# Substitutions in a minibinder against a cell wall hydrolase

The target is a cell wall hydrolase from Clostridium estertheticum.

Target sequence: MNLLARLITAEAGGESYIAQVAVGAVVMNRVKSSSFPNSISAVINQKYNGSYQFTCVQNGNIKRPAPASDVKAALAAINGTNPIKNALFFNNGVKKSGSIKIGNMIFM

Starting binder sequence: NFESVEEEVDAVVRELARRLGLAEPRSEAERRFLRRLRGDVGFLLFQQHSSSDETIEQLERESRRPVARIRAQ

Backbone model:
């Protein structure tokens, strides 16, 4: 709960509440996927080629406390709120075919 | 020319499996490796914005030793 809330703050702190829930939902979708580790902590701390997939883990931004709204967003995601279907990834780009745009974020 | 994100990932994974000799995996370790590889493909394509060709070249290079270790078991 606390770790997921801090990830949401680090990745989407300036975005809408729905986008913050969506970041949590990506983590939950990964936990359920056979392509990813099967726990929230393992997903958040997952590495690719020796580096963390979430740079906020690498640079220490994950240690910043989350505001109450991001704790609420994390709880919503854990309880199954999911505005992004099966999306496993997000970035700050233009909408692509098969992706979902929420504010400044693209989920795919 | 992909209809969806999933089709792009599937195409890249299929080509990697072919290059690594894993098109017909023979063990649970090989199948598990392919499942994790699929996650890495998506990460490179969509979170790091790598092209399909760059993704294939990078993951083929990086996968040679892990695949050899799996087959040596």
């Amino acid at each position: 709960m606390n770790l997921l809330a801090r990830l949401i703050t680090a990745e989407a702190g300036g975005e809408s509440y729905i986008a913050q829930v969506a970041v949590g939902a990506v983590v939950m979708n990964r936990v359920k996927s056979s392509s990813f580790p099967n726990s929230i902590s393992a997903v958040i701390n997952q590495k690719y080629n020796g580096s963390y997939q979430f740079t906020c883990v690498q640079n220490g931004n994950i240690k910043r406390p989350a505001p109450a709204s991001d704790v609420k967003a994390a709880l919503a995601a854990i309880n199954g709120t999911n505005p992004i279907k099966n999306a496993l990834f997000f970035n700050n780009g233009v909408k692509k075919s098969g992706s979902i745009k929420i504010g400044n974020m693209i989920f795919m | 020319n992909f209809e969806s994100v999933e089709e792009e990932v599937d195409a890249v994974v299929r080509e990697l499996a072919r290059r690594l000799g894993l098109a017909e995996p023979r063990s649970e370790a090989e199948r598990r490796f392919l499942r994790r590889l699929r996650g890495d493909v998506g990460f490179l394509l969509f979170q790091q914005h790598s092209s399909s060709d760059e993704t294939i070249e990078q993951l083929e290079r990086e996968s040679r030793r892990p695949v050899a270790r799996i087959r040596a078991q």

Every structure and binding change described here is a computational prediction, not a measurement.

## 1. R35Y+F43L+F46V

On the binder's second helix, Arg35 touches target Ser34 and Ser35, Phe43 lies against target Tyr48 and Gln53, and Phe46 meets target Phe89, Asn91 and Met108. What follows when the arginine becomes aromatic and both phenylalanines become aliphatic?

Result: The variant is computed to be unfavorable. It has no reliable placement on the target. Lost aromatic surface may contribute, but the three effects cannot be separated.

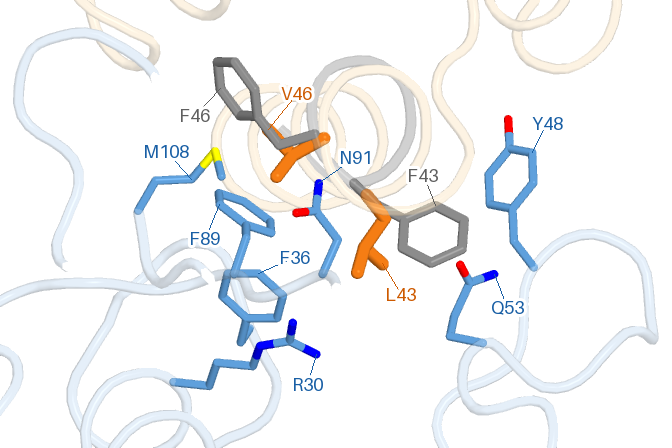
F46V and F43L, with old side chains gray, new ones orange, and target residues, including Gln53 and Phe89, blue. In every panel, a dashed line is a polar contact in that particular model; the text follows the consensus of the predictions, so the two can differ.

## 2. R36K+G39A

Binder Arg36 grazes target Ser35, while Gly39 sits near target Ser35, Phe36 and Phe89. Do conservative substitutions matter where contact is so light?

Result: The pair is predicted to be deleterious, and the binding geometry becomes uncertain. Lysine keeps the charge, so the cause may be the missing guanidinium group or alanine's added methyl.

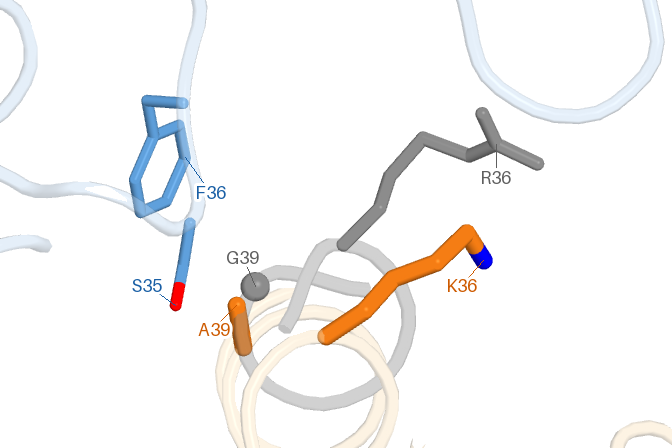
G39A and R36K beside target Ser35 and Phe36.

## 3. G39L+F43T+L44F

Binder Gly39 lies near target Phe36, and both Phe43 and Leu44 rest on target Tyr48. What happens when bulk shifts from position 43 to the turns on either side?

Result: This is computed to be strongly unfavorable, with no dependable complex. Leucine may crowd position 39, while threonine offers less surface than phenylalanine and suits a helix poorly.

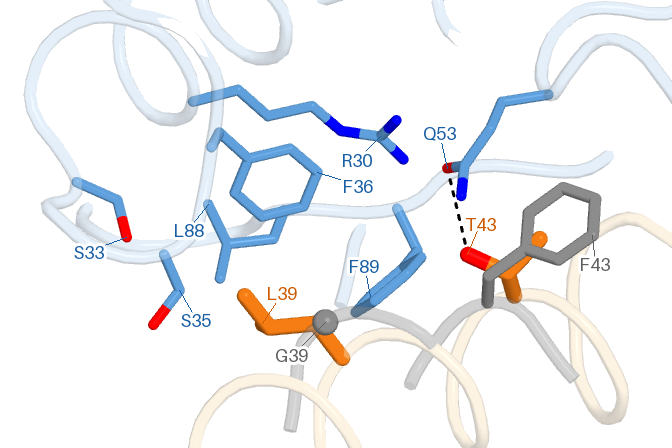
G39L and F43T near target Ser35, Phe36, Gln53 and Phe89.

## 4. L44T+F46L

Binder Leu44 leans on target Tyr48, and Phe46 covers target Phe89 and Met108. How do smaller side chains fare at both sites?

Result: The substitutions are predicted to be strongly deleterious. The new contacts are uncertain, but leucine plausibly covers the target's hydrophobic patch less well than a ring, and threonine may weaken the helix.

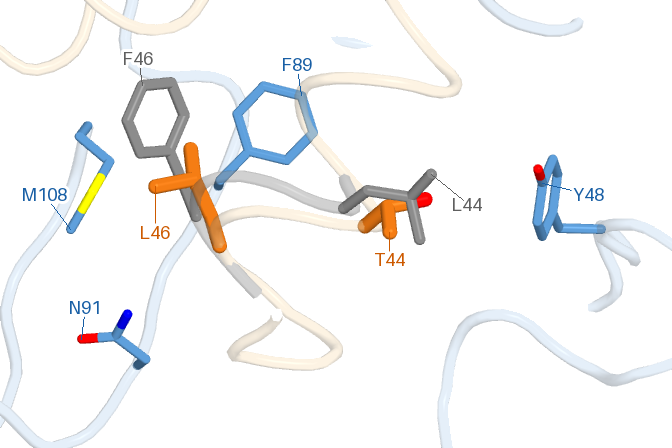
F46L and L44T with target Tyr48, Phe89, Asn91 and Met108.

## 5. L44M+Q47V

Binder Gln47 hydrogen-bonds to target Arg30 and lies along target Phe89, while Leu44 touches target Tyr48. What do valine and a flexible methionine bring?

Result: The outcome is computed to be strongly unfavorable, so the starting sequence remains the best design so far. No clear binding arrangement emerges. A likely cost is that valine's short, nonpolar side chain cannot accept a hydrogen bond from arginine.

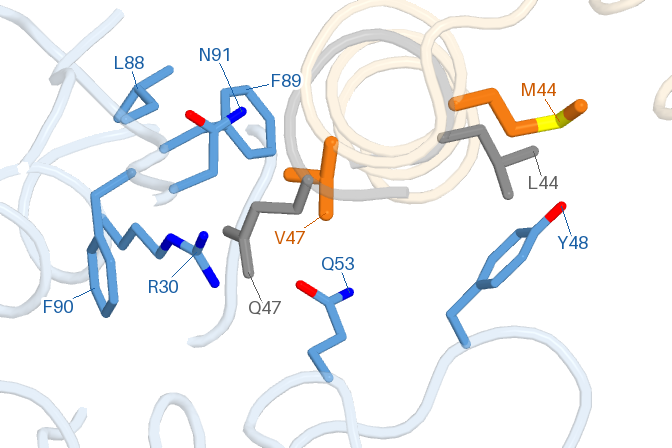
Q47V and L44M among target Arg30, Tyr48 and Phe89.

## 6. D40I+Q48H

Binder Asp40 sits against target Tyr48, and Gln48, in the loop after the second helix, has no lasting partner. What comes of isoleucine at the first site and histidine at the second?

Result: The pair is predicted to be strongly beneficial and is carried forward in the best design so far. Ile40 rests on target Tyr48, and His48 hydrogen-bonds to the backbone of target Gln53. Binder Phe2, Arg36 and Gln47 gain contacts, while Phe43, Leu44 and Gln58 let go of target Tyr48. A hydrocarbon probably suits that ring better than a carboxylate, which is costly to strip of water, though the new hydrogen bond may matter as much.

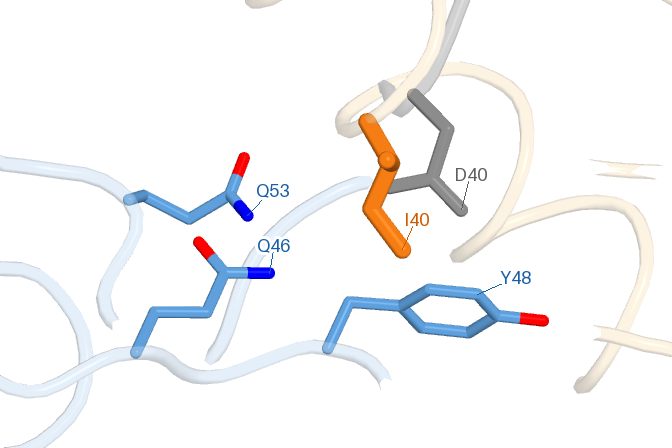
D40I beside target Gln46, Tyr48 and Gln53.

## 7. F2Q+I40L+F46Y

Binder Phe2 nestles among target Asn86, Ala87, Gly98, Ile100 and Met108. Ile40 touches target Tyr48, and Phe46 meets target Phe89, Lys96 and Met108. How does one polar substitution combine with two conservative ones?

Result: Together they are computed to be unfavorable. Gln2 reaches only target Asn86, whereas Leu40 and Tyr46 keep most of the earlier contacts. The loss of packing at position 2 seems the likeliest cause.

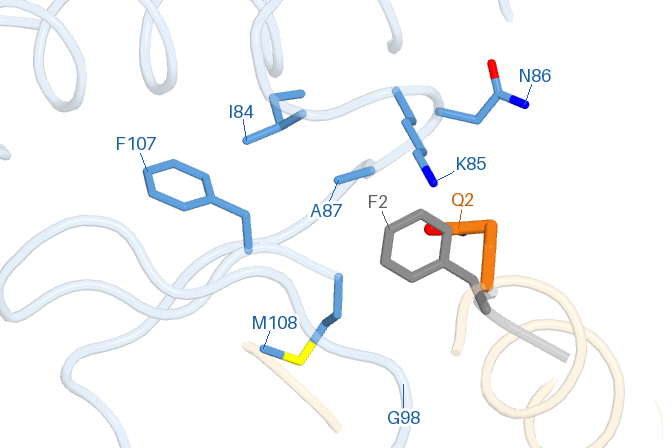
F2Q near target Asn86, Ala87, Gly98 and Met108.

## 8. G39W+G42L+Q47V

Binder Gly39 and Gly42 both skim target Phe89, and Gln47 engages target Arg30, Phe89 and Phe90. What if all three carry hydrophobic side chains?

Result: This variant is predicted to be strongly deleterious and cannot be placed with confidence. The glycines may let the helix approach closely, in which case large side chains would push it away. Valine also lacks the amide that bonds to target Arg30.

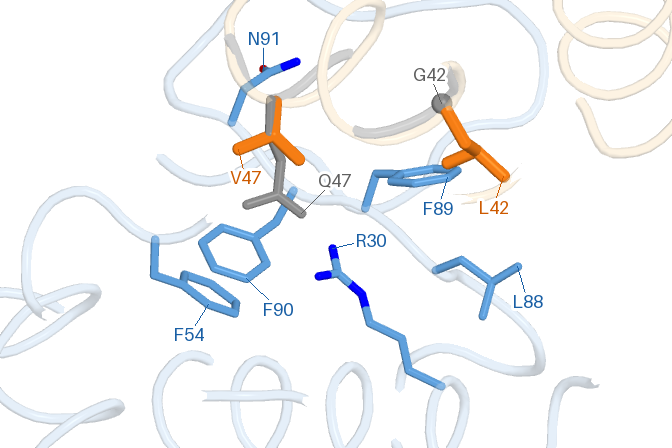
Q47V and G42L, overlaid on the earlier design's pose, near target Arg30, Phe89 and Phe90.

## 9. N1D+R36K+G39A

Binder Asn1 brushes target Lys85 and Ser97 through Ser99, Arg36 now lies on target Phe36, and Gly39 sits near that ring. How do the substitutions of variant 2 behave here, joined by an acidic first residue?

Result: They are computed to be strongly unfavorable, leaving the complex poorly defined. A second loss with R36K+G39A suggests that at least one of the two disturbs the fit around target Phe36.

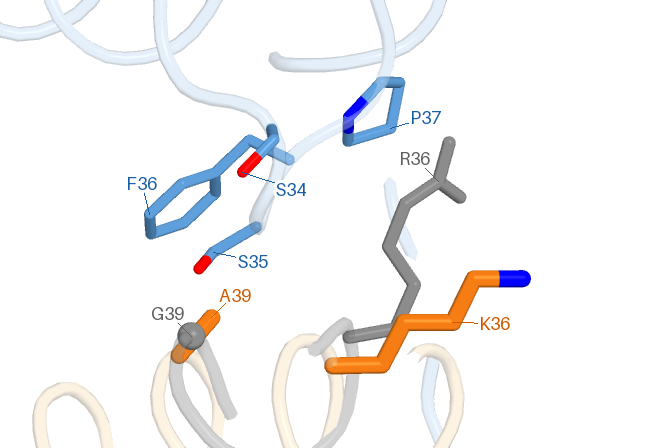
G39A and R36K alongside target Ser34, Ser35, Phe36 and Pro37.

## 10. L37G+F43Q+Q47F

Binder Leu37 just reaches target Tyr48, Phe43 contacts target Arg30, Gln53 and Phe54, and Gln47 bonds to that same arginine. What happens when ring and amide trade places and a glycine enters the helix?

Result: The combination is predicted to be strongly deleterious. With no trustworthy structure, the explanation is tentative: the exchange may misplace both packing and hydrogen bonding, and glycine may loosen the helix.

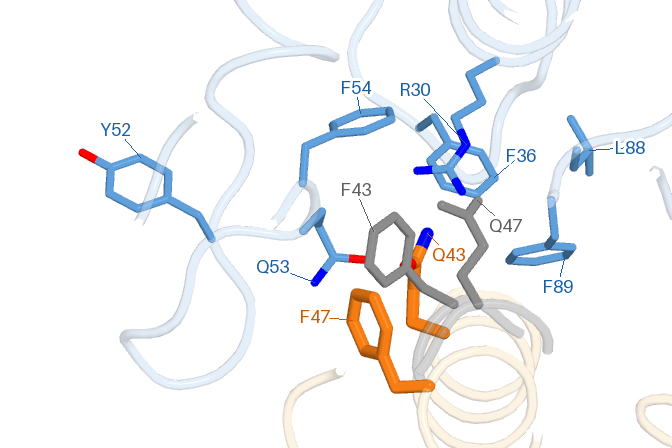
F43Q and Q47F among target Arg30, Gln53, Phe54 and Phe89.

## 11. V9Q+L44Y+E62G

Binder Val9 and Leu44 have no persistent target contact at this stage, while Glu62, on the third helix, touches target Tyr48 and hydrogen-bonds to target Asn49. What is the effect of enlarging the first two side chains and removing the third?

Result: The variant is computed to be favorable and becomes the best design so far. Gln9 reaches target Phe89, Tyr44 grazes target Gln53, and binder Phe43 gains target Phe36, although Gly62 gives up the hydrogen bond. The added packing may outweigh an exposed polar contact, but no single substitution can take the credit.

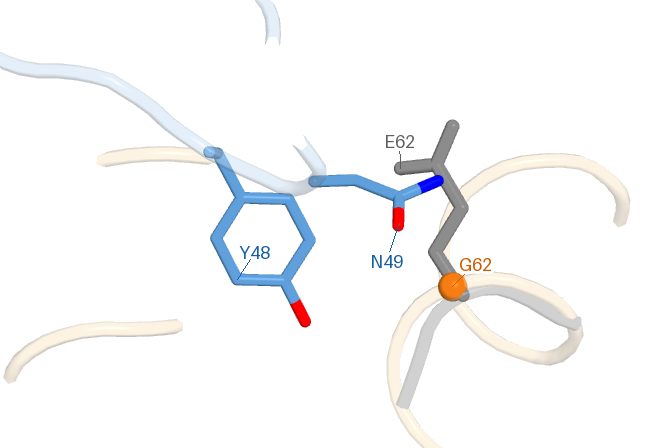
E62G next to target Tyr48 and Asn49.

## 12. F2K+G39A+F43L

Binder Phe2 occupies the patch around target Ile100 and Met108, Gly39 skims target Ser35 and Phe36, and Phe43 meets target Arg30, Phe36, Gln53 and Phe54. How do a charge, a methyl and a leucine compare?

Result: The set is predicted to be strongly deleterious. Lys2 finds no stable partner. Ala39 presses on target Ser35 and Phe36 as binder Arg35 and Arg36 lose packing on that loop, and Leu43 contacts target Phe36, Gln53 and Phe89. The vacated patch and a crowded position 39 are plausible causes.

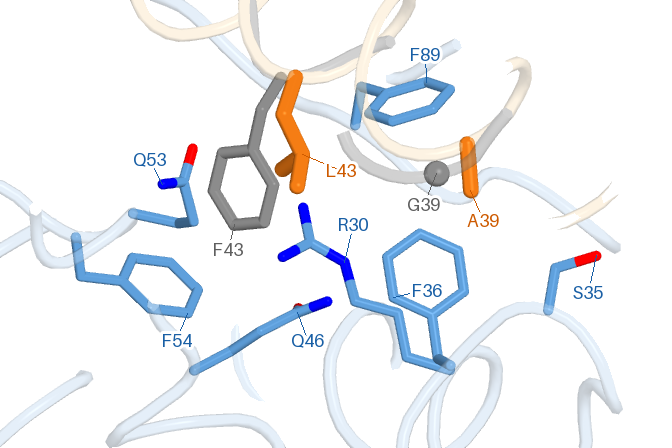
F43L and G39A with target Ser35, Phe36, Gln53 and Phe89.

## 13. F2L+G42L

Binder Phe2 spreads across target residues including Ala87, Ile100 and Met108, while Gly42 lies just off target Phe89. How does leucine serve in both places?

Result: The change is computed to be strongly unfavorable, and no reliable binding mode appears. Leucine keeps position 2 hydrophobic, so crowding at position 42, shared with variant 8, is a reasonable suspect.

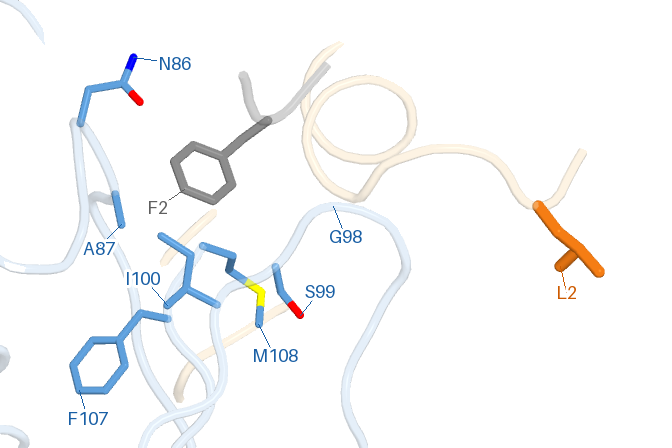
F2L, superimposed on the earlier design's pose, near target Ala87, Ile100 and Met108.

## 14. F2P+V5P+H48N

Binder Phe2 and Val5 both touch target Met108, and His48 bonds to the backbone of target Gln53. What do two prolines and a shorter polar side chain do?

Result: This variant is predicted to be deleterious. Pro5 still touches target Met108, but Pro2 and Asn48 make no lasting contact, and binder Ser4 loses its hydrogen bond to target Ser97. Releasing two separate attachment sites probably explains the decline.

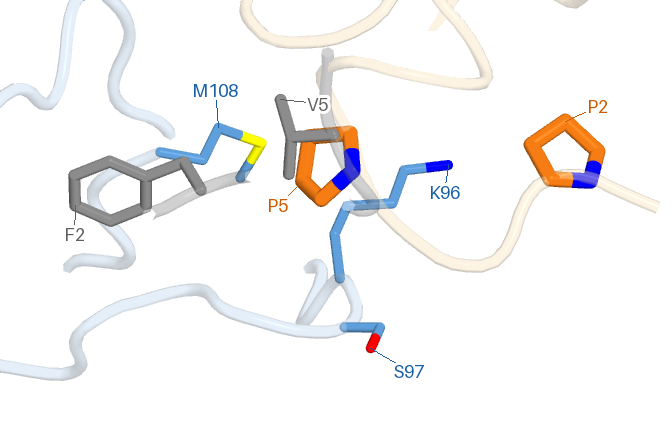
F2P and V5P near target Lys96, Ser97 and Met108, with the old binder overlaid on the new pose.

## 15. F2P+I40Q+H49L

Binder Phe2 sits by target Ile100, Ile40 lies on target Tyr48 and Gln53, and His49 touches target Asn91. What if proline at position 2 comes with a polar residue at 40 and a nonpolar one at 49?

Result: The trio is computed to be unfavorable. Gln40 keeps target Tyr48 and hydrogen-bonds to target Gln53, and Leu49 keeps target Asn91. Pro2 again disengages, a loss the new bond apparently does not offset.

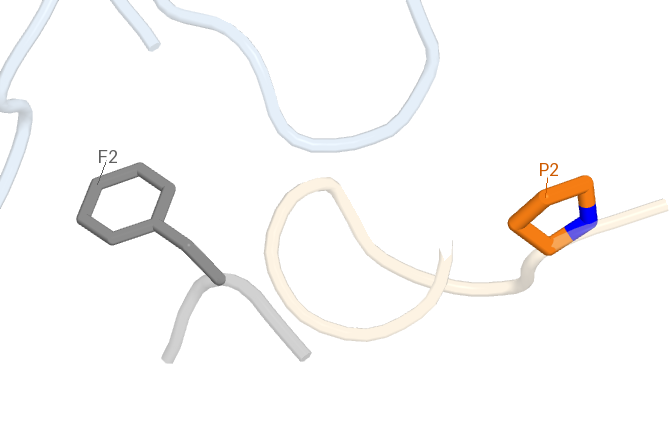
F2P, with the old binder overlaid on the new pose and no target residue close enough to draw.

## 16. V5F+F43Y+G62S

Binder Val5 touches target Met108, Phe43 sits among target Arg30, Phe36, Gln53 and Phe54, and Gly62 lies near target Tyr48 and Asn49. What follows from enlarging all three?

Result: The enlargement is predicted to be deleterious. Phe5 adds target Phe89, and Ser62 bonds to target Asn49. However, Tyr43 keeps only target Gln53, bonding to its backbone, and binder Phe2 loses target Asn86, Ala87 and Ile100. The new contacts seem to displace more valuable packing.

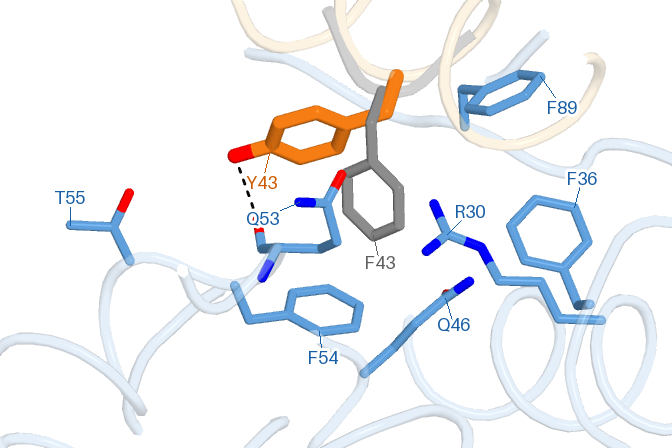
F43Y among target Arg30, Phe36, Gln53 and Phe54.

## 17. V13M+F43L+F46Y

Binder Val13 has no regular target partner, and Phe43 contacts target Arg30, Phe36, Gln53 and Phe54. Phe46 covers target Phe89 and Met108, with a backbone hydrogen bond to target Asn91. How do two previously tried substitutions fare together with a methionine?

Result: The combination is computed to be favorable, and all three are kept. Leu43 fits against target Phe36, Gln53 and Phe89. Tyr46 retains the old contacts and adds target Lys96, while binder His48 shifts its hydrogen bond from the backbone of target Gln53 to the side chain. Met13 stays off the target, so contacts cannot explain any part it plays. The earlier losses involving F43L or F46Y may have come from the accompanying substitutions or the different background.

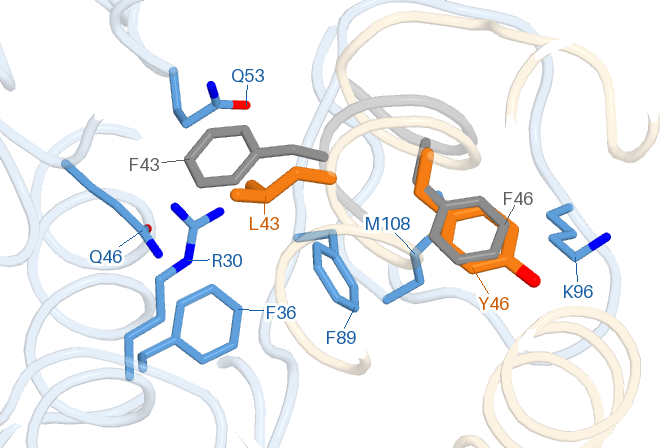
F43L and F46Y with target Phe36, Gln53, Phe89, Lys96 and Met108.

## 18. V5Y+R36S+R38F

Binder Val5 meets target Met108, Arg36 lies across target Phe36 and Pro37, and Arg38 grazes target Ser35. What happens when two rings arrive and two positive charges leave?

Result: This is predicted to be strongly deleterious, with no well-defined complex. Serine is probably too short to replace the packing of Arg36, and a ring at position 5 may disturb binder Phe2, as suspected in variant 16.

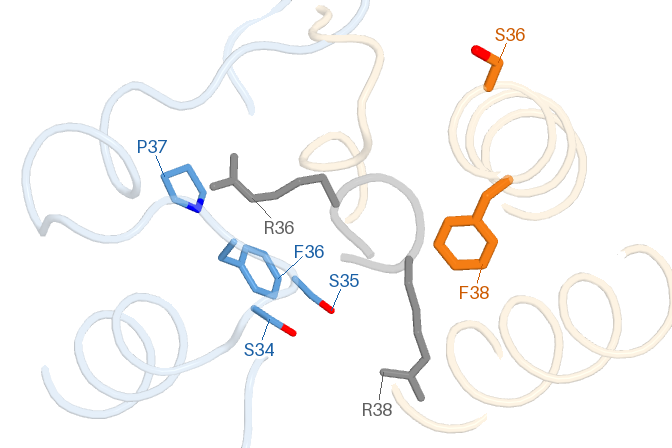
R36S and R38F, overlaid on the earlier design's pose, beside target Ser35, Phe36 and Pro37.

## 19. Y46E+Q47D+L59K

Binder Tyr46 covers target Phe89, Lys96 and Met108, Gln47 bonds to target Arg30 and the backbone of target Phe90, and Leu59 rests on target Tyr48. How do charged side chains fare on this partly basic, partly aromatic surface?

Result: They are computed to be strongly unfavorable, and the binder's position becomes uncertain. Any attraction to target Lys96 or Arg30 is presumably outweighed by lost packing and the cost of burying charge.

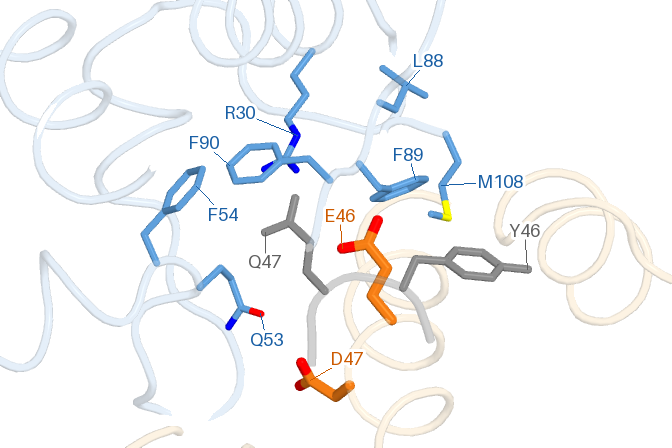
Y46E and Q47D, superimposed on the earlier design's pose, near target Arg30, Phe89, Phe90 and Met108.

## What the predictions favor

The best design overall is variant 17, which carries V9Q+V13M+D40I+F43L+L44Y+F46Y+Q48H+E62G. Relative to the start, this set is predicted to be strongly beneficial, and its interface is modelled with confidence.

Final binder sequence: NFESVEEEQDAVMRELARRLGLAEPRSEAERRFLRRLRGIVGLYLYQHHSSSDETIEQLERGSRRPVARIRAQ

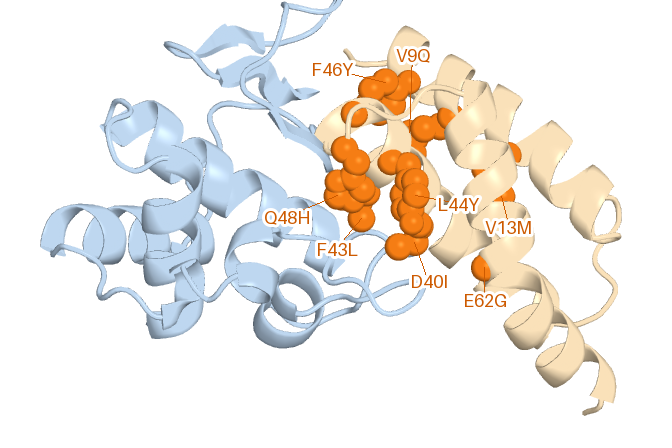
The final complex, with the target pale blue, the binder pale orange and side chains that differ from the start as orange spheres.

The predictions favor hydrophobic packing along the binder's second helix: isoleucine at 40 on target Tyr48, leucine or phenylalanine at 43 by target Phe36 and Gln53, and an aromatic ring at 46 over target Phe89 and Met108. Near the binder's N-terminus, Phe2 and a compact Val5 cover the patch formed by target Ala87, Ile100 and Met108.

Polar residues are favored where they have specific partners. Binder Gln47 bonds to target Arg30 and the Phe90 backbone, His48 bonds to target Gln53, and the long Arg36 lies on target Phe36 and Pro37. Glycine appears to suit binder positions 39 and 42, probably because it allows a close approach.

Because every variant changes several residues, these preferences are inferences. They argue against adding side chains at the two glycines, replacing Phe2 or Gln47, putting a ring at position 5 or a polar group at 43, and placing charges against the target's hydrophobic surface around Phe89.